Scientist: The target is the bacterial arsenate-mycothiol transferase ArsC2: MSENKKRVLILCTGNSCRSQMAEVIWNDLGEGRWEAFSAGSDPSGYVHPMAIELLKEFELPTEGLTSKSITEFDGQEFDLVVTVCDNAKTACPVFPGASRVLHWPFEDPNDAEGSDEDKMKVFRSVADLIRGRIGAYLAKLKDDDCV

The starting design is a 94-residue minibinder: DDYLGFTKKQKEEINKNMAKYYVLAFKEFKKKYGVSYIPFKLYSKFMRILFRKVKKDKKFMSFLEKNKIDFVDAFMQFAQYMRKNEDKFKKLLQ

The two are predicted to dock like this:
């Protein structure tokens, strides 16, 4: 087993919802073997309050989360880059320092309409799907490393 | 919703097999960890149990391989199915 952490950069457009939740969830499910980061190609400047509420419900850390530009990671290398944009093939940024790139599109919960209750349902659904995808990926990856 | 692009036959085969192993994995998980649900901090351990059960089914793994379906995508198809059938799975996972 490697003693060094693997690094993943999770990208979307605004870095306010999906990539923020994915970053925090990955750091938890990675069990100390991963460092996860997130950024946006056109950062919104804020982290969505419903994303923060869900992360707190999951008992995950929310301190220090910021919406930030992909350019803050210029010159850094990552073992994995994951794009989570709805339009992964047309709108998702490219990061040149990646050893591997995956495209995991998720619905943008910021597009949800209706009451706050309706919007929270969409945020929860997206968060659960993000958790499931990261969990499944890491489980398969861990098994492939077993002797 | 139809995000993964599977045919109806593929969805049915994935959902049937994944449901079977999800239930079996959950039973083993509850016994091993003494819990009645999947706490977030144990989610990785549950997913490892699930994957290992699926991997042992040569027929289902052959189906996935022949159709070029990755385990992660098969799980995502099942996760969407499970969320649309929430009451069914609450009963099955008691």

Where does it sit?

Colleague: Mainly along the target helix that includes Ser125 through Asp143. Binder helices 2 and 4 cover its small Gly132, Gly135 and Ala136, with charged residues around them, while a binder loop reaches toward target Phe58 and Leu60. All structures and binding outcomes here are computed predictions, not measurements.

Scientist: The first trial is Phe71Tyr in binder helix 4, where phenylalanine rests on target Ala136. Is the variant a stronger binder than the start?

Colleague: No, it is predicted to be far weaker. Tyrosine lies against target Lys140 instead, and binder helix 2 loses contacts with target Leu29 and Glu31. In this setting, the added hydroxyl may shift how the binder sits. The start remains the parent, our best design so far.

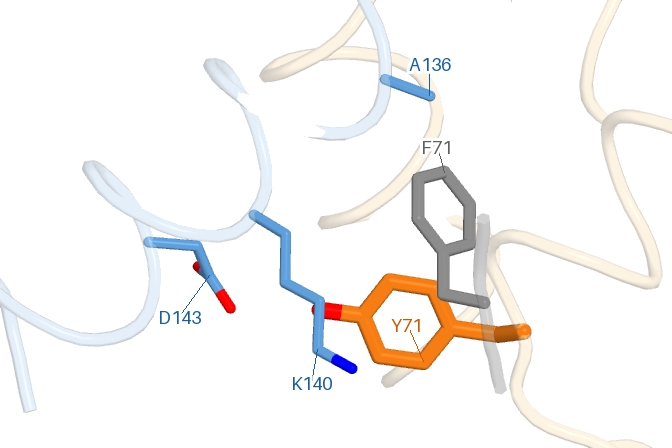
Phe71Tyr, with the old side chain gray, the new one orange, and target Ala136, Lys140 and Asp143 blue. These views use one predicted model apiece and draw its polar contacts as dashes; the text follows the consensus of the predictions, so the two can differ.

Scientist: Binder Arg83, in helix 4, touches target Ser125 and forms a salt bridge with Asp128. With Arg83Lys, would binding get stronger?

Colleague: No, predicted binding stays about the same. Lysine gives up the bridge but hydrogen-bonds to Ser125, perhaps an even trade.

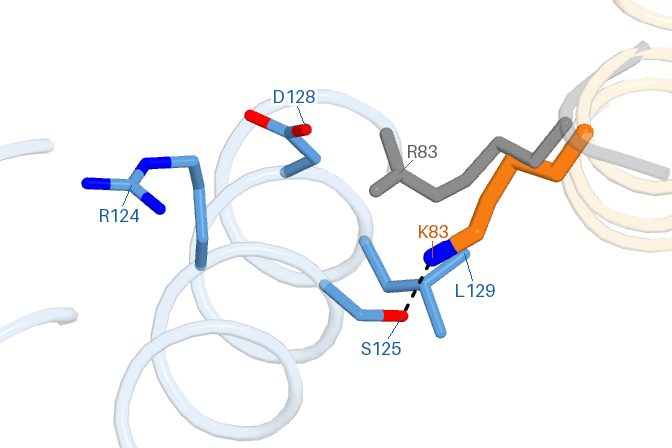
Arg83Lys beside target Ser125, Asp128 and Leu129.

Scientist: Would Tyr3Ile, at a binder loop position that leans on target Pro105, hurt binding?

Colleague: No, no real effect is expected. Isoleucine only grazes Pro105, suggesting that this contact contributes little.

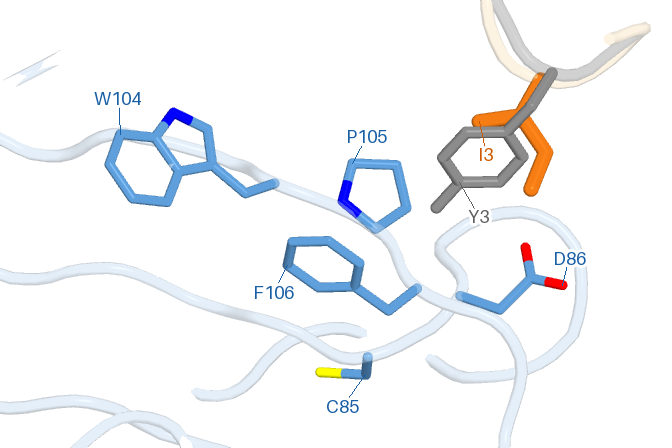
Tyr3Ile near target Asp86, Pro105 and Phe106.

Scientist: Binder Phe51, in helix 2, lies against target Ala139, Lys140 and Asp143. Is Phe51Tyr stronger than the parent?

Colleague: Yes, stronger in the prediction. The ring keeps those contacts and adds a hydrogen bond to target Asp144, which also pairs with binder Lys55. A hydroxyl seems to suit this acidic edge. Phe51Tyr is carried forward.

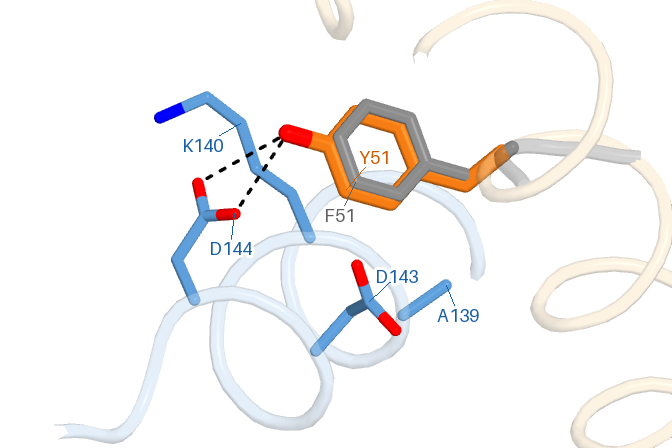
Phe51Tyr with target Ala139, Lys140, Asp143 and Asp144.

Scientist: Binder Tyr3 touches target Pro105, and Met47 in helix 2 covers target Gly135 and Ala136. Would Tyr3Pro + Met47Glu strengthen binding?

Colleague: No, it is predicted to weaken greatly, and no reliable bound arrangement emerges. Burying a charge against glycine and alanine is a plausible cause, though the proline's effect cannot be separated.

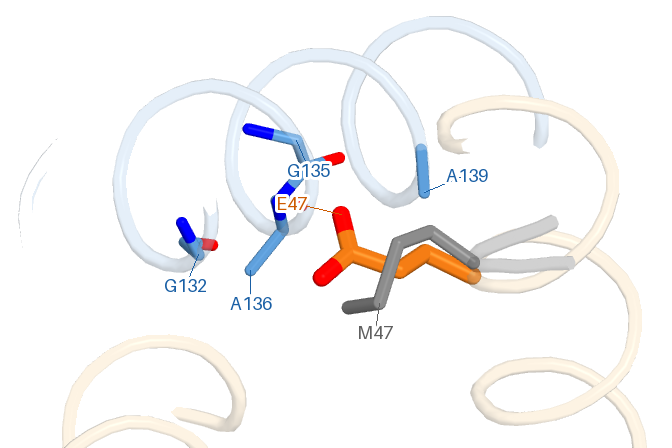
Met47Glu with target Gly132, Gly135, Ala136 and Ala139.

Scientist: Beside Met47, binder Phe75 in helix 4 covers target Gly132 and Ala136. Would Met47Thr + Phe75Thr hurt?

Colleague: Yes, it's predicted to hurt badly, leaving the binder's placement uncertain. Short, polar threonines probably cannot cover a surface whose own side chains are so small.

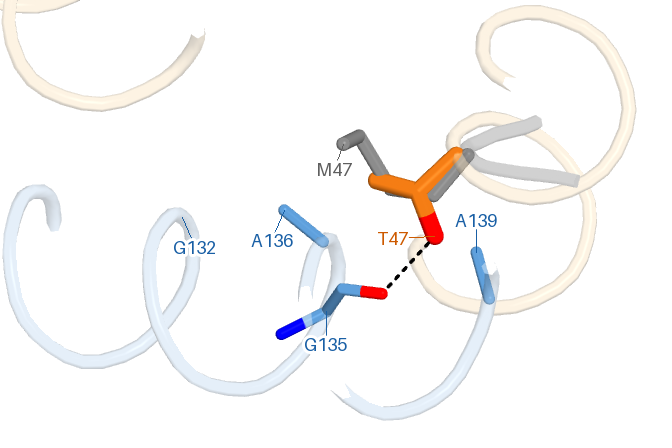
Met47Thr near target Gly132, Gly135, Ala136 and Ala139.

Scientist: Binder Arg52, in helix 2, forms a salt bridge with target Asp143. Is Arg52Gly a stronger binder?

Colleague: No, it is modelled as equivalent. Glycine makes no lasting contact, and the bonds from binder Tyr51 and Lys55 to target Asp144 also disappear. These edge interactions appear dispensable, so the hydrogen bond may not fully explain Tyr51's advantage.

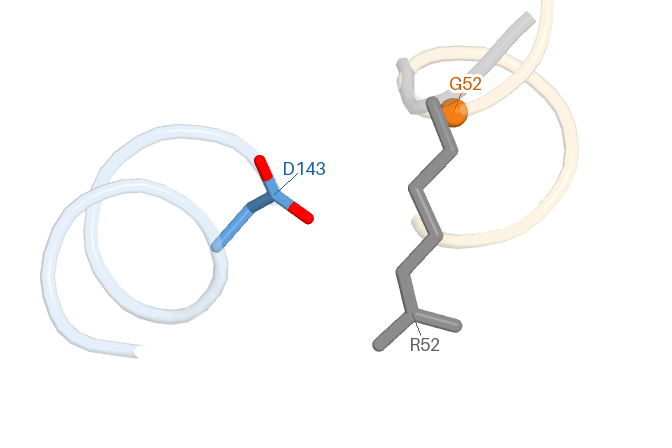
Arg52Gly opposite target Asp143.

Scientist: Binder Phe71 now touches both Ala136 and Lys140 on the target. With Phe71Val, would binding get stronger?

Colleague: No, it is expected to weaken instead. Valine keeps only Lys140, and binder Phe75 loses target Gly132. The smaller side chain may loosen the packing next to it.

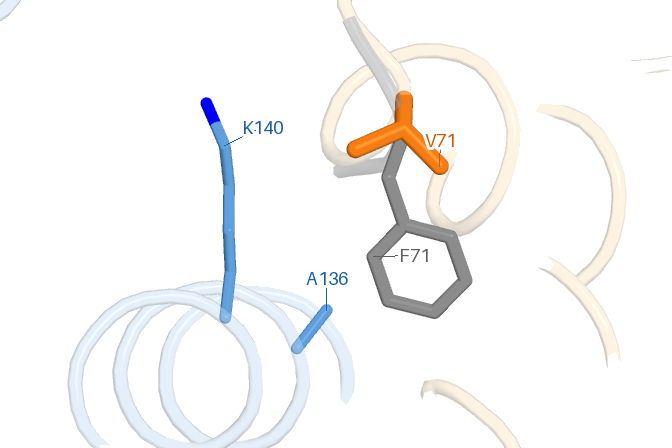
Phe71Val with target Ala136 and Lys140.

Scientist: In this parent, binder Arg83 simply rests against target Ser125. Would Arg83Gln hurt?

Colleague: No, it is actually predicted to help. Glutamine hydrogen-bonds to both the side chain and backbone of Ser125 and touches target Leu129. Its neutral amide can donate and accept hydrogen bonds, which may fit here better than arginine or lysine. Arg83Gln joins Phe51Tyr in the parent.

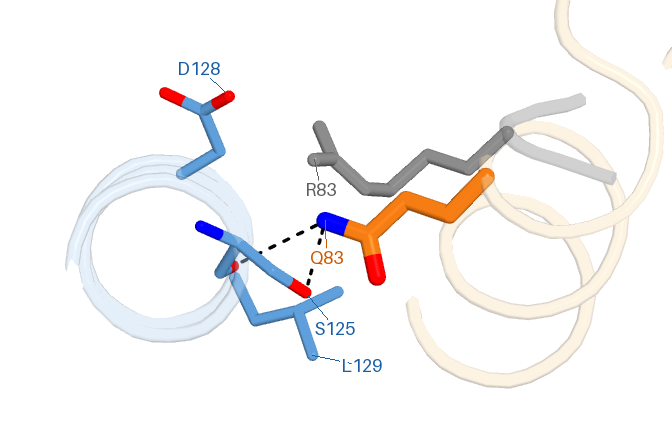
Arg83Gln beside target Ser125, Asp128 and Leu129.

Scientist: Binder Tyr51 touches target Lys140 and Asp143 and bonds to Asp144, while binder Phe75 covers Gly132 and Ala136. Is Tyr51His + Phe75Tyr stronger?

Colleague: No, it is computed to be weaker. Histidine bonds to Asp143 instead, and binder Lys55 and Asp70 lose their salt bridges. Tyr75 keeps the ring's contacts but brings a hydroxyl to a nonpolar patch. Either change could be responsible.

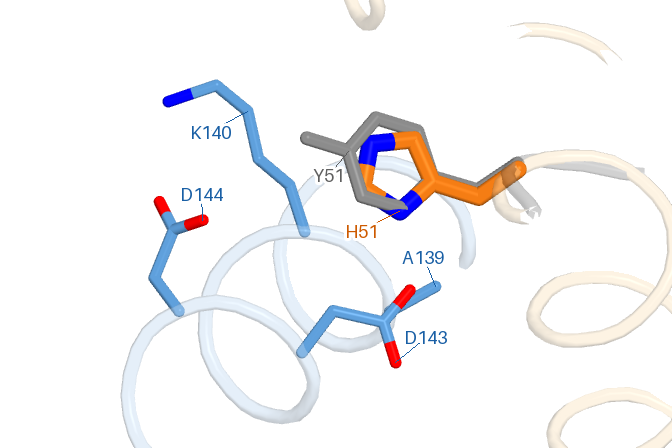
Tyr51His with target Lys140, Asp143 and Asp144.

Scientist: Binder loop residue Leu4 just brushes target Arg133. Would Leu4Lys + Phe75Gly, which also removes the ring over Gly132 and Ala136, strengthen binding?

Colleague: No, predicted binding falls sharply. Neither new residue holds a contact. Glycine probably leaves a cavity and may destabilize helix 4, although the lysine could contribute too.

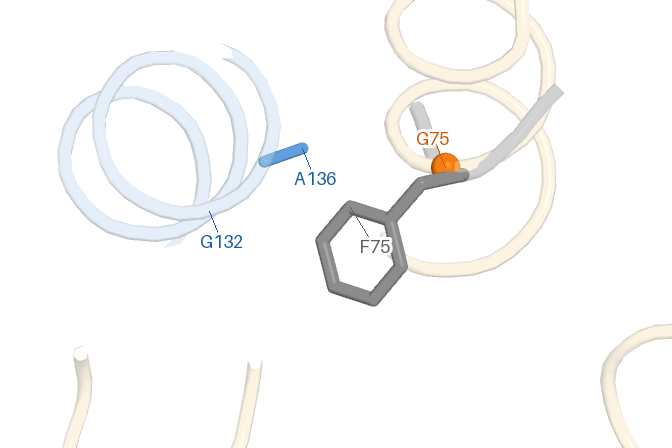
Phe75Gly opposite target Gly132 and Ala136.

Scientist: Binder Tyr3 now hydrogen-bonds to target Asp86 and lies along Pro105, Phe106 and Glu107. Would Tyr3Asn hurt?

Colleague: No, the prediction shows no real effect, even though asparagine keeps no stable contact. A residue can apparently touch a lot of surface yet add little, perhaps because this end of the chain is mobile.

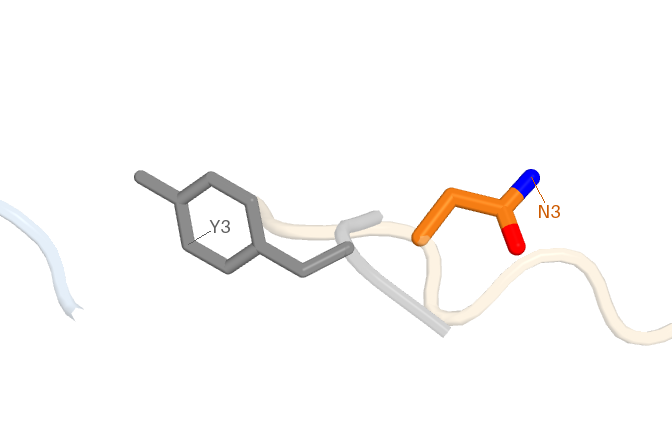
Tyr3Asn, with the old binder laid onto the new pose and no target residue close enough to draw.

Scientist: Binder Met47 covers target Gly135 and Ala136, and Asp73 in helix 4 pairs with target Arg133. Is Met47Arg + Asp73Glu stronger than the parent?

Colleague: No, far weaker by prediction, with no dependable placement. Asp73Glu preserves its charge, so the likelier problem is a bulky, charged arginine in a close-fitting spot. This trial does not isolate that change, though.

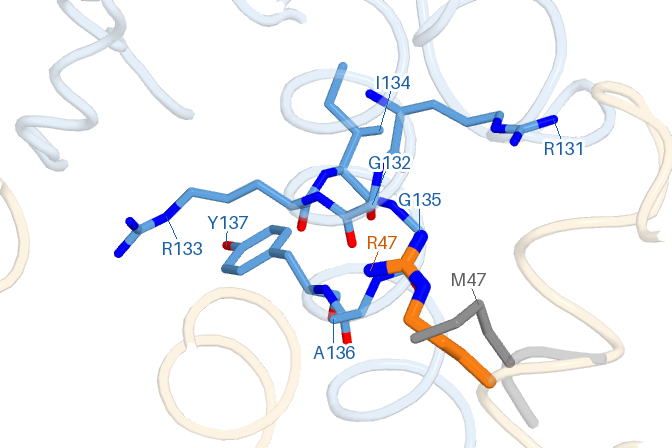
Met47Arg, laid onto the earlier design's pose, beside target Arg131 through Tyr137.

Scientist: Binder loop residue Ile38 grazes target Arg131, and binder Arg52 pairs with Asp143. With Ile38Leu + Arg52Lys, would binding get stronger?

Colleague: No, it is expected to stay about the same. Leucine has no persistent contact, and lysine touches Asp143 without the salt bridge. Both positions seem peripheral.

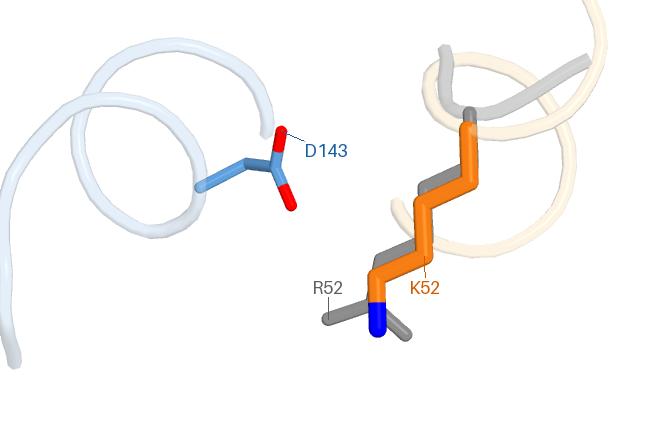
Arg52Lys beside target Asp143.

Scientist: Would Phe75Ile alone hurt, replacing the binder's ring over target Gly132 and Ala136?

Colleague: Yes, a large loss is predicted. Isoleucine keeps Ala136 but no longer reaches Gly132. Being hydrophobic seems insufficient: glycine leaves the target's backbone exposed, and a flat ring can probably lie on it as a shorter, branched side chain cannot.

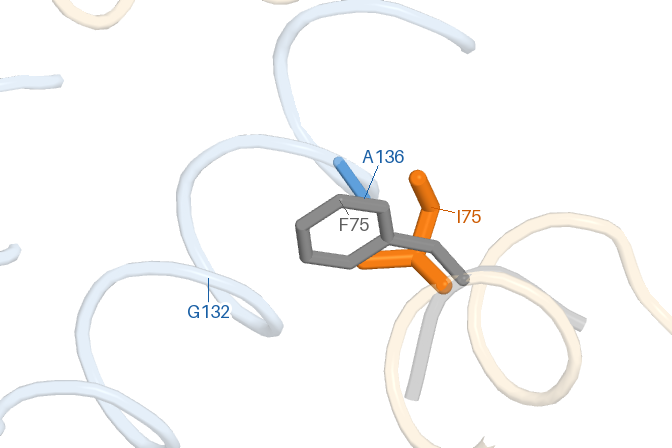
Phe75Ile with target Gly132 and Ala136.

Scientist: Ile38Trp + Arg52Leu again alters the binder's light touch on Arg131 and its bridge to Asp143. Is that variant stronger?

Colleague: No, it is predicted to be equivalent. Tryptophan hardly reaches Arg131, and leucine makes no regular contact. Binder Arg48 picks up a salt bridge with Asp143, which may compensate.

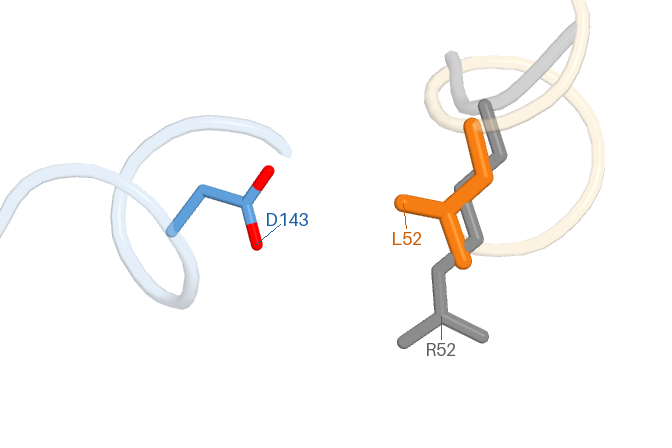
Arg52Leu opposite target Asp143.

Scientist: Binder loop residue Phe40 nestles among target Ile25, Asp28, Leu29, Phe58, Leu60 and Arg131, while binder Phe71 touches Ala136. Would Phe40Met + Phe71Tyr strengthen binding?

Colleague: Yes, modelled binding gets stronger, and both changes enter the parent. Methionine keeps those neighbors except Ile25, and Tyr71 again moves to target Lys140. The contacts don't explain the gain. Flexible methionine might accommodate a tyrosine that fares badly alone, but this parent also differs from the start at positions 51 and 83, so neither change earns separate credit.

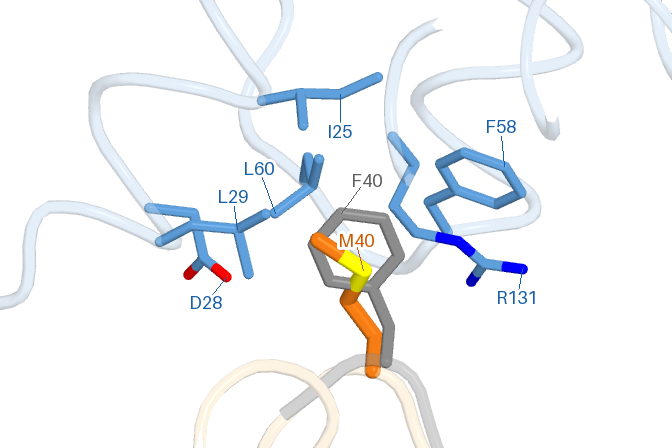
Phe40Met among target Ile25, Asp28, Leu29, Phe58, Leu60 and Arg131.

Scientist: Binder Arg48, in helix 2, pairs with target Glu31 and touches Ala139 and the like-charged Lys142. Binder Met76, in helix 4, meets target Leu129 and Arg133. Would Arg48Tyr + Met76Tyr hurt?

Colleague: No, little effect is predicted. Tyr48 touches Lys142 and hydrogen-bonds to target Asp143, while Tyr76 adds target Phe106. These gains and the relief of charge repulsion may offset the lost salt bridge. The parent stays.

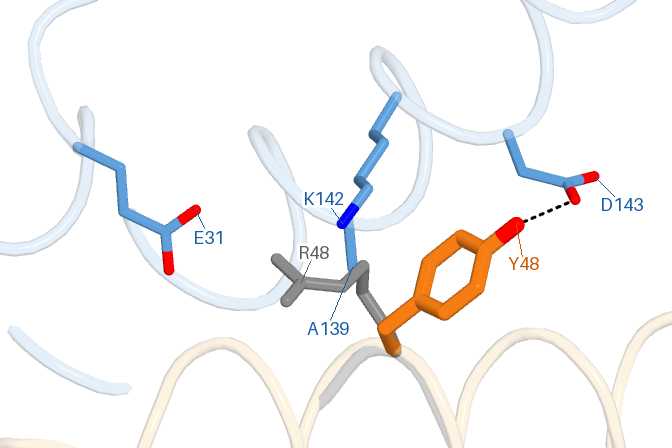
Arg48Tyr with target Glu31, Ala139, Lys142 and Asp143.

Scientist: Which design is best overall?

Colleague: The one carrying Phe40Met + Phe51Tyr + Phe71Tyr + Arg83Gln, which has a confidently modelled interface and is predicted to bind far better than the start: DDYLGFTKKQKEEINKNMAKYYVLAFKEFKKKYGVSYIPMKLYSKFMRILYRKVKKDKKFMSFLEKNKIDYVDAFMQFAQYMQKNEDKFKKLLQ

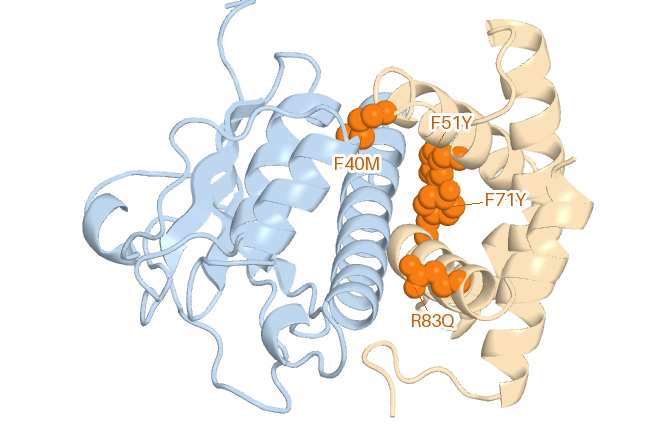
The final complex, with the target pale blue, the binder pale orange, and side chains that differ from the start as orange spheres.

Scientist: So what does this target want from a binder?

Colleague: The predictions favor close, nonpolar cover over target Gly132, Gly135 and Ala136, supplied by binder Phe75 and Met47. The evidence is direct for Phe75, whereas Met47 is only ever changed alongside another residue. Around that center, they favor tyrosine at binder position 51 by the acidic edge, and glutamine at 83 to hydrogen-bond with target Ser125. Position 71 does better with a ring than with valine, but tyrosine there is favored only in the design that also has Met40 in the target's largely hydrophobic pocket.

Binder positions 3, 38 and 52 tolerate varied side chains, and several edge salt bridges appear replaceable. What the predictions discourage is charged or short polar residues over the central patch, and trading the flat ring at 75 for a small or branched side chain.